Engineer: The target is a 2-amino-4-hydroxy-6-hydroxymethyldihydropteridine pyrophosphokinase from a Deltaproteobacteria bacterium: MRYYLGLGSNLGDSKAYLREALTLIEKQGLGKVIAKSSLYRTEPMGNPNQDWYWNAVVLVESEQGPQEMMKGLLAIEEKLGRKRAQKGKNLPRTIDLDILLADDMIIKGDELIIPHPRMEGRRFVLEPLSELDSNLVHPLLKKTIGELLSELKDSGVVEKVNEKL

The starting design is an 84-residue minibinder: MRIFIFQTRGGDPREAAEEFLESMAEYLREEPPPDRAEVLREAEYDRNLRRFFEEALGPDWLEKAPPEVREFFERYERLLRELQ

Predicted starting complex, target first:
């Protein structure tokens, strides 16, 4: 099964956290990373004291089902957050890992919704995903990623960094 | 904790959509209705799901859907109107 995963970080050495997450995906047997987008960053809007948000998308080939993938990604998030001494309340996370797409599946459950429920409005998801495959079809909306990106109302600045994840 | 999984690939799109509706109806028979917070959180996804069924099954799909599915979307619309 092929998964498109969204990666994000807005605390600490964000690029290092993103790369460590990829290492853990493979080391923990969740799958093989077969494609990676460039790094993208979003300038903090309205709060000058916030760190930049860093994003990327990866393609993972896996024998794991979506529920097992979700559990594995949650475990990686905990491991990377726990290493930084969890601050508790309402703090930014060192790493966010999301399932964006799992082949052409449509899944609705209490803790797992695929395609990711708000991805079509998120430039920081659609830009790196379009870099990997702009012709990929969103199975619920029946539009390509390129079409979804072109339909976005501009809601912020997302910068492609000339650096692969 | 409970997940219903639908796969639309590799077949007649109409038949896949009908199987999706039946699986959804079975889930809804056994589960409590969503609360207001859940409706708000998932509103856009559920709207897209409604559009998906309309495209696959035609504009009268909801009238022909299992009663549990019809009631789910009617409750969803009612709750959204109450929040305006």
């Amino acid at each position: 099964m092929r998964y498109y995963l969204g990666l994000g970080s807005n605390l600490g050495d964000s690029k290092a956290y993103l790369r460590e997450a990829l290492t853990l995906i493979e080391k923990q047997g969740l799958g093989k990373v077969i494609a990676k987008s460039s790094l993208y960053r979003t300038e903090p809007m309205g709060n000058p004291n916030q760190d930049w948000y860093w994003n990327a998308v990866v393609l993972v080939e896996s024998e794991q089902g979506p529920q097992e993938m979700m559990k594995g990604l949650l475990a990686i998030e905990e491991k990377l957050g726990r290493k930084r001494a969890q601050k508790g309340k309402n703090l930014p996370r060192t790493i966010d890992l999301d399932i964006l797409l799992a082949d052409d599946m449509i899944i609705k459950g209490d803790e797992l919704i695929i395609p990711h429920p708000r991805m079509e409005g998120r430039r920081f998801v659609l830009e790196p995903l379009s870099e990997l495959d702009s012709n990929l079809v969103h199975p619920l909306l029946k539009k390509t990623i390129g079409e979804l990106l072109s339909e976005l109302k501009d809601s912020g600045v997302v910068e492609k960094v000339n650096e692969k994840l | 904790m409970r997940i219903f999984i639908f796969q639309t690939r590799g077949g007649d799109p109409r038949e896949a959509a009908e199987e999706f509706l039946e699986s959804m109806a079975e889930y809804l028979r056994e589960e409590p209705p969503p609360d207001r917070a859940e409706v708000l959180r998932e509103a856009e996804y559920d709207r897209n799901l409604r559009r998906f069924f309309e495209e696959a099954l035609g504009p009268d799909w909801l009238e022909k859907a299992p009663p549990e599915v019809r009631e789910f979307f009617e409750r969803y619309e009612r709750l959204l109107r109450e929040l305006q």

Where does it sit?

Analyst: Every structure and outcome here is computed, not measured. Residues numbered above 100 are the target's, and the rest are the binder's unless I say otherwise. The binder's strand pairs with the target's through backbone hydrogen bonds, F4 to K108 and F6 to I106. Its second helix covers I113, L140 and L141, and offers E42 and D46 to K108. This design is our first template.

Engineer: What does F52Q do?

Analyst: It comes out far behind in the prediction. F52, on the second helix, rests against I106, L140 and K142, and with glutamine the binder has no reliable placement. A flexible, polar side chain probably covers this greasy patch poorly.

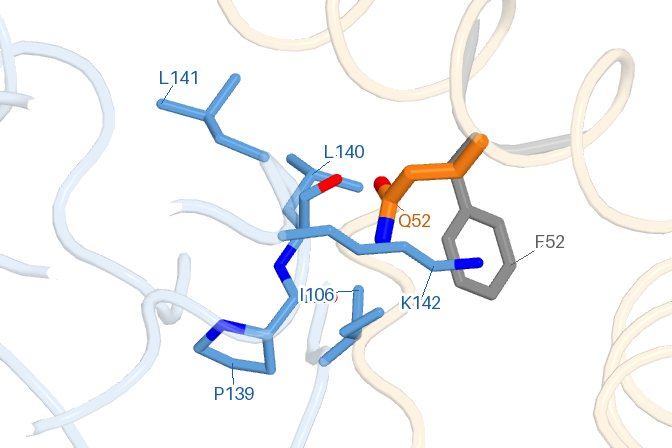
F52Q, laid onto the template's pose near I106, L140 and K142, with the old side chain gray, the new one orange and target residues blue. Only one of the repeated predictions is pictured each time, with dashes for its possible hydrogen bonds; the text counts only contacts that most of the models share.

Engineer: And T8H+E42W+N48Y?

Analyst: The calculation strongly disfavors it. In the template, T8 hydrogen-bonds to the D104 backbone, E42 forms a salt bridge with K108, and N48 hydrogen-bonds to E120. Three bulkier rings may not fit, but without a dependable pose I can't single one out.

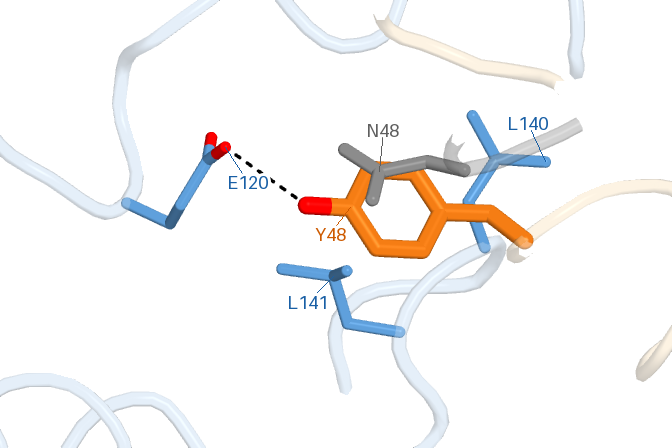
N48Y beside E120, L140 and L141.

Engineer: How about smaller side chains, T8V+E44A+N48T?

Analyst: That candidate comes out behind in the prediction, its pose uncertain. Alanine removes a negative charge near E120, which should help, but valine lacks T8's hydroxyl and threonine may not reach E120 as N48 does.

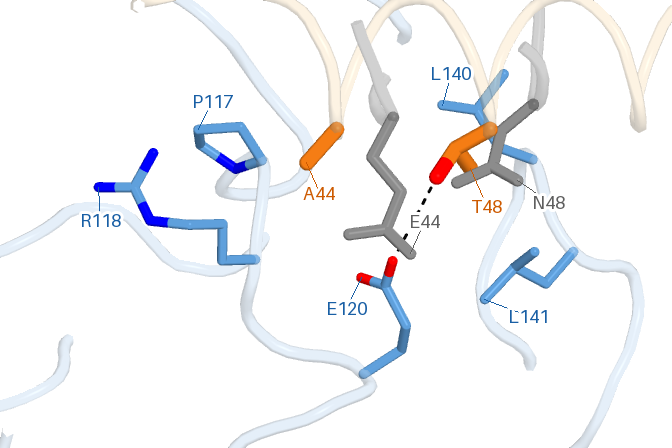
N48T and E44A near E120, L140 and L141.

Engineer: R2G, in the opening loop?

Analyst: The prediction is level, and the template stays. R2 hydrogen-bonds to D110 through its backbone, while glycine only grazes K108 through D110. Those bonds seem dispensable.

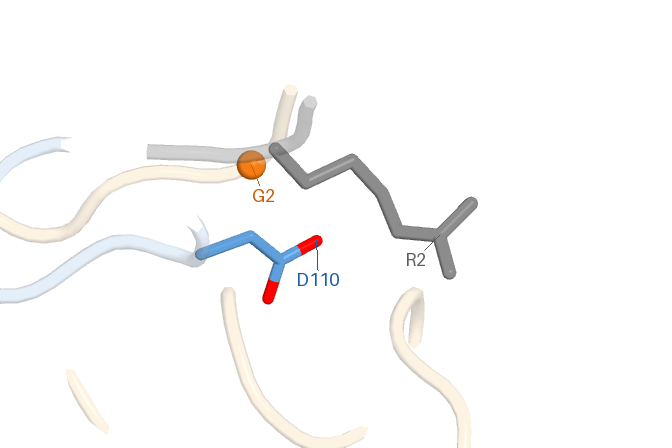
R2G next to D110.

Engineer: What about F6Y+R9L+F52Y?

Analyst: It is disfavored by the calculation, with no trustworthy pose. F6 and F52 both lie against I106, and R9's backbone bonds to D104. New hydroxyls could be costly beside a nonpolar residue, but the swaps can't be separated.

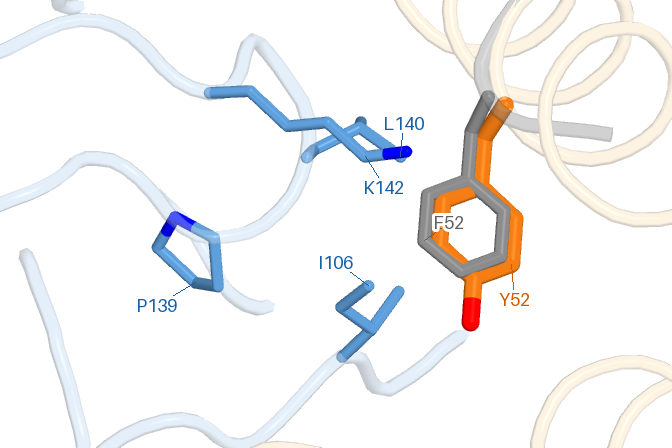
F52Y near I106, L140 and K142.

Engineer: E42D+E44Q, on the second helix?

Analyst: This pair comes out ahead in the prediction and becomes the template. The shorter D42 keeps the K108 salt bridge, though it leaves I113. Neutral Q44 only brushes E120, where E44 sets two negative charges together. Relieved repulsion is plausible, but neither swap appears alone.

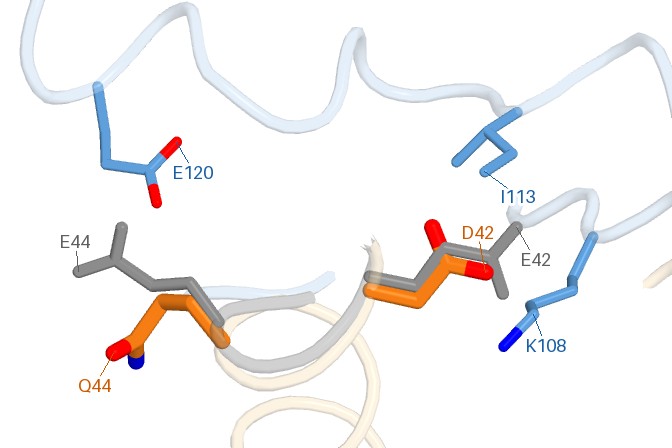
E42D and E44Q with K108, I113 and E120.

Engineer: What happens with D46A+L49M?

Analyst: It falls far behind in the prediction and has no settled pose. Alanine cannot make D46's salt bridge with K108, which may be the cost. Methionine could also disturb the spot where L49 skims I106 and L140.

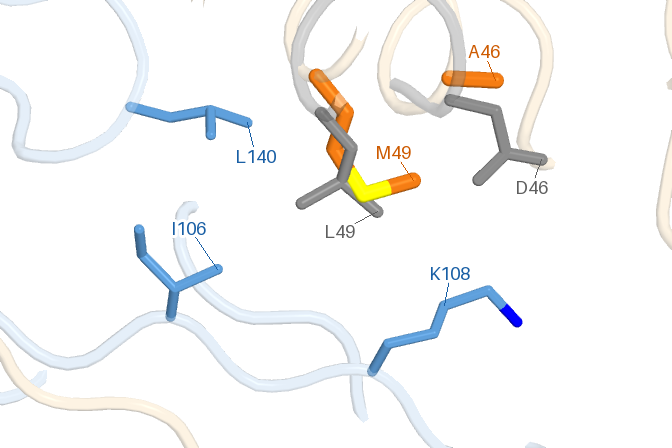
L49M and D46A near I106, K108 and L140.

Engineer: Y27H+L49V+F52Y?

Analyst: The calculation disfavors it. H27, on the first helix, drops Y27's hydrogen bond to the D110 backbone. V49 settles against L140, and Y52 keeps L140 and K142 but loses I106. Either loss might contribute.

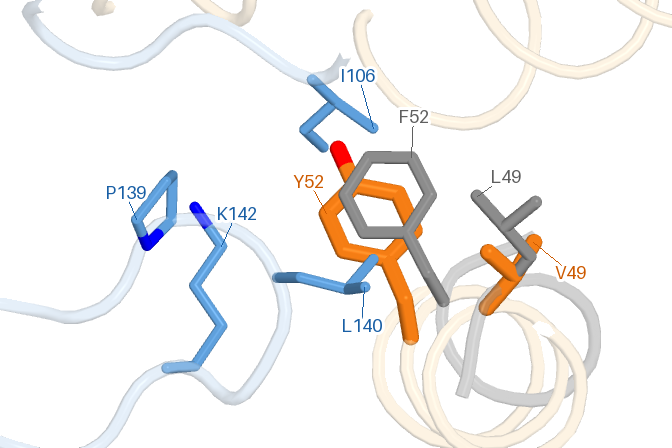
F52Y and L49V near I106, L140 and K142.

Engineer: And F6Y+Y27L+L49Y?

Analyst: It is heavily disfavored by the calculation, with no reliable placement. Leucine cannot supply Y27's bond to D110, and tyrosines at 6 and 49 may crowd the area around I106. Both candidates containing F6Y lose, though always with other swaps.

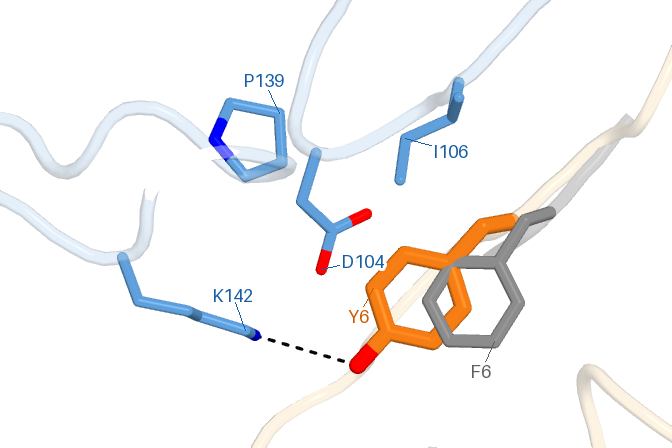
F6Y near D104, I106, P139 and K142.

Engineer: How does Q7R+T8L+E55N fare?

Analyst: It comes out ahead in the prediction and is the new template. R7 keeps Q7's contact with M105 and adds a salt bridge to D103. L8 trades threonine's hydrogen bond with D104 for one between backbones, and nestles against I106 and P139. Position 55 stays off the target. Elsewhere, R41 gains a salt bridge with D110, while the F4 and F6 side chains lose contact. The better-anchored strand end probably helps, though no swap is isolated.

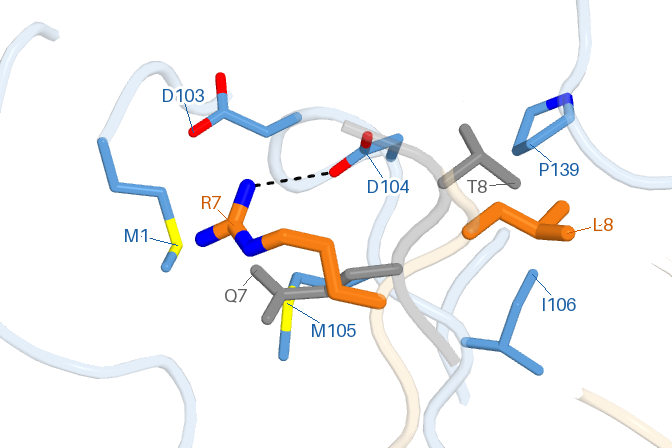
Q7R and T8L with D103, D104, M105, I106 and P139.

Engineer: F20Y+E38A?

Analyst: The calculation disfavors it by a wide margin. Y20 still touches I106 from the first helix, and alanine removes E38's like charge near D110. Yet the F4–K108 backbone bond disappears, as do the R7–D103 and R41–D110 salt bridges. Perhaps a buried hydroxyl shifts the strand, but E38A could also be responsible.

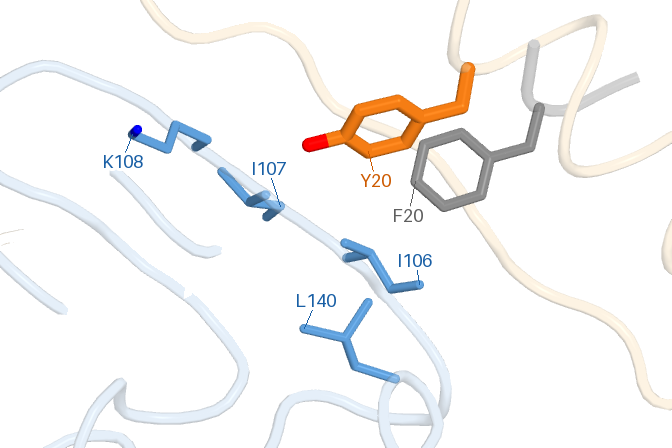
F20Y near I106, I107, K108 and L140.

Engineer: What of R7P+S23R+Y45F?

Analyst: It comes out behind in the prediction. Proline gives up the D103 salt bridge, hardly reaches M105 and generally suits strands poorly. F45 stays against K108, I113 and L140 but lacks Y45's hydrogen bonds to the I107 and I114 backbones. Position 23 makes no lasting contact. I suspect proline, without proof.

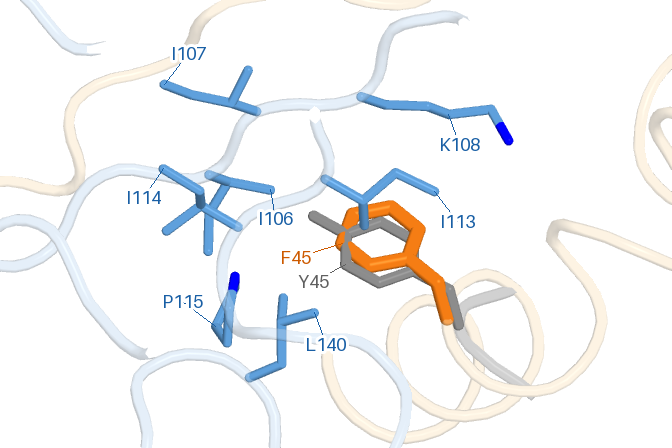
Y45F among I107, K108, I113, I114 and L140.

Engineer: Y27F by itself?

Analyst: The calculation favors it, so it joins the template. By now Y27 has no lasting target contact, and neither does F27. E38 is no longer close to D110, but the contacts don't really explain the gain.

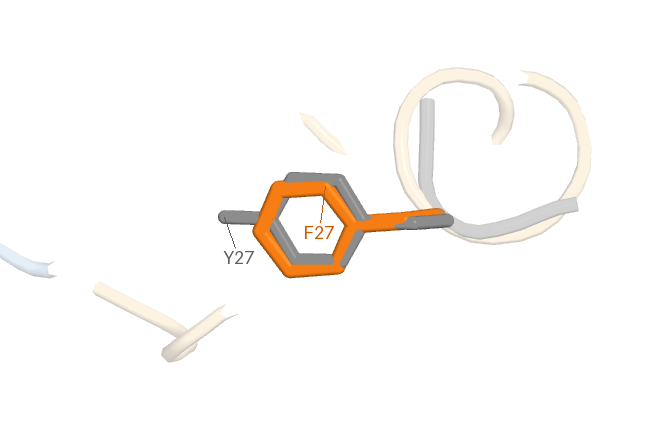
Y27F, with no target residue close enough to draw.

Engineer: R2G+Y45F?

Analyst: The prediction shows little change, and the template holds. G2 skims K108 and G109, where R2 now has no lasting contact. F45 loses the hydroxyl's bonds and its reach to P115 and P117, yet keeps K108, I113 and L140. The ring seems to do the essential work.

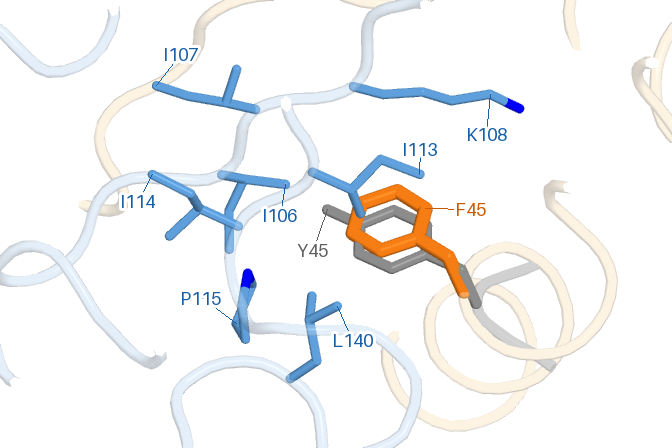
Y45F near K108, I113, P115 and L140.

Engineer: And E30K+Y45F+F52Y?

Analyst: It ties in the prediction, so nothing carries forward. Position 30 stays clear of the target, F45 again keeps ring contacts without the hydrogen bonds, and Y52 meets L140 and K142 just as F52 does here.

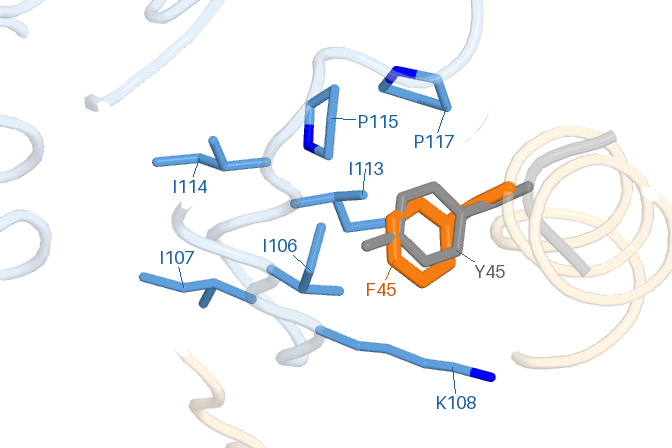
Y45F near I106, K108, I113 and P117.

Engineer: What about M24F+Y45F+F52Y?

Analyst: This one is favored by the calculation and becomes the template. F45 and Y52 behave much as before, and F24 lightly touches K108, which M24 does not. N48 also gains contact with L140. The previous candidate points toward M24F, perhaps through firmer packing within the binder, but it also differs at 30.

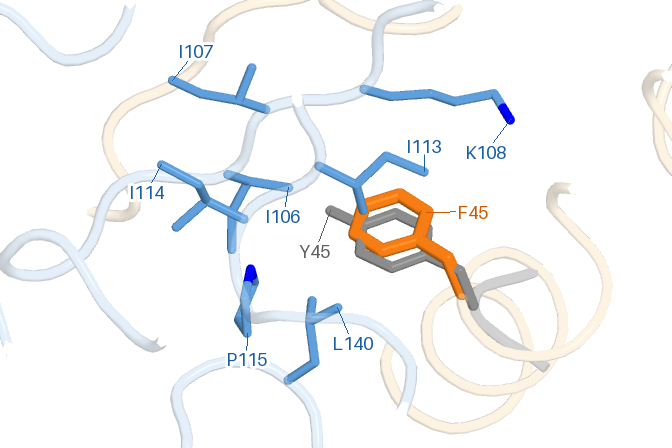
Y45F beside K108, I113 and L140.

Engineer: And the reversal, F45Y?

Analyst: It comes out even in the prediction, so F45 stays. The hydrogen bonds to I107 and I114 return, along with contacts to P115 and P117. Their benefit may only offset the cost of taking a hydroxyl out of water.

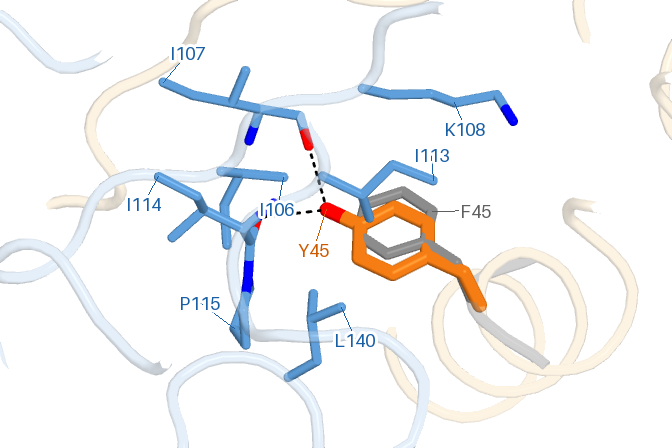
F45Y among I107, K108, I113, I114 and P115.

Engineer: Which design is best overall?

Analyst: The template carrying Q7R+T8L+M24F+Y27F+E42D+E44Q+Y45F+F52Y+E55N comes out far ahead of the start in the prediction, with a confidently modelled interface: MRIFIFRLRGGDPREAAEEFLESFAEFLREEPPPDRAEVLRDAQFDRNLRRYFENALGPDWLEKAPPEVREFFERYERLLRELQ

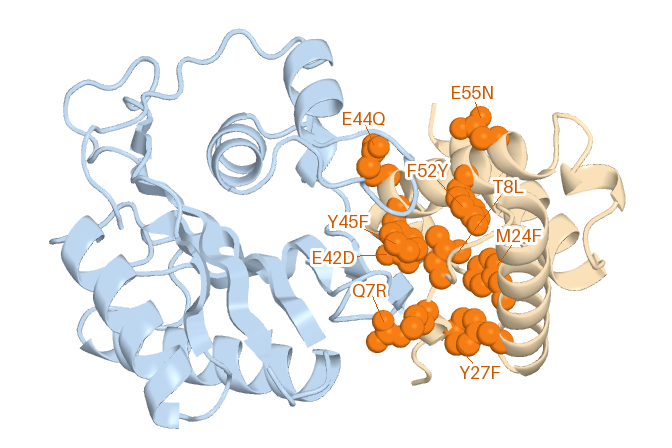
The final complex, target pale blue and binder pale orange, with side chains that differ from the start as orange spheres.

Engineer: So what does this target want?

Analyst: The predictions favor a strand paired along D104 to K108 through binder positions 4, 6 and 8. The best design has arginine at 7 for D103, with leucine at 8 and phenylalanine at 20 against I106. On the second helix, it has arginine at 41 for D110, acids at 42 and 46 for K108, and neutral amides at 44 and 48 for E120. Positions 45 and 52 hold aromatic rings against L140, and in the later templates phenylalanine and tyrosine both serve. Away from the main contacts, phenylalanine is favored at 27 and probably at 24.

The clearest thing to avoid is glutamine at 52. Proline at 7, tyrosine at 6 or 20, and losing D46 or N48 also look risky, though each appears only in combination.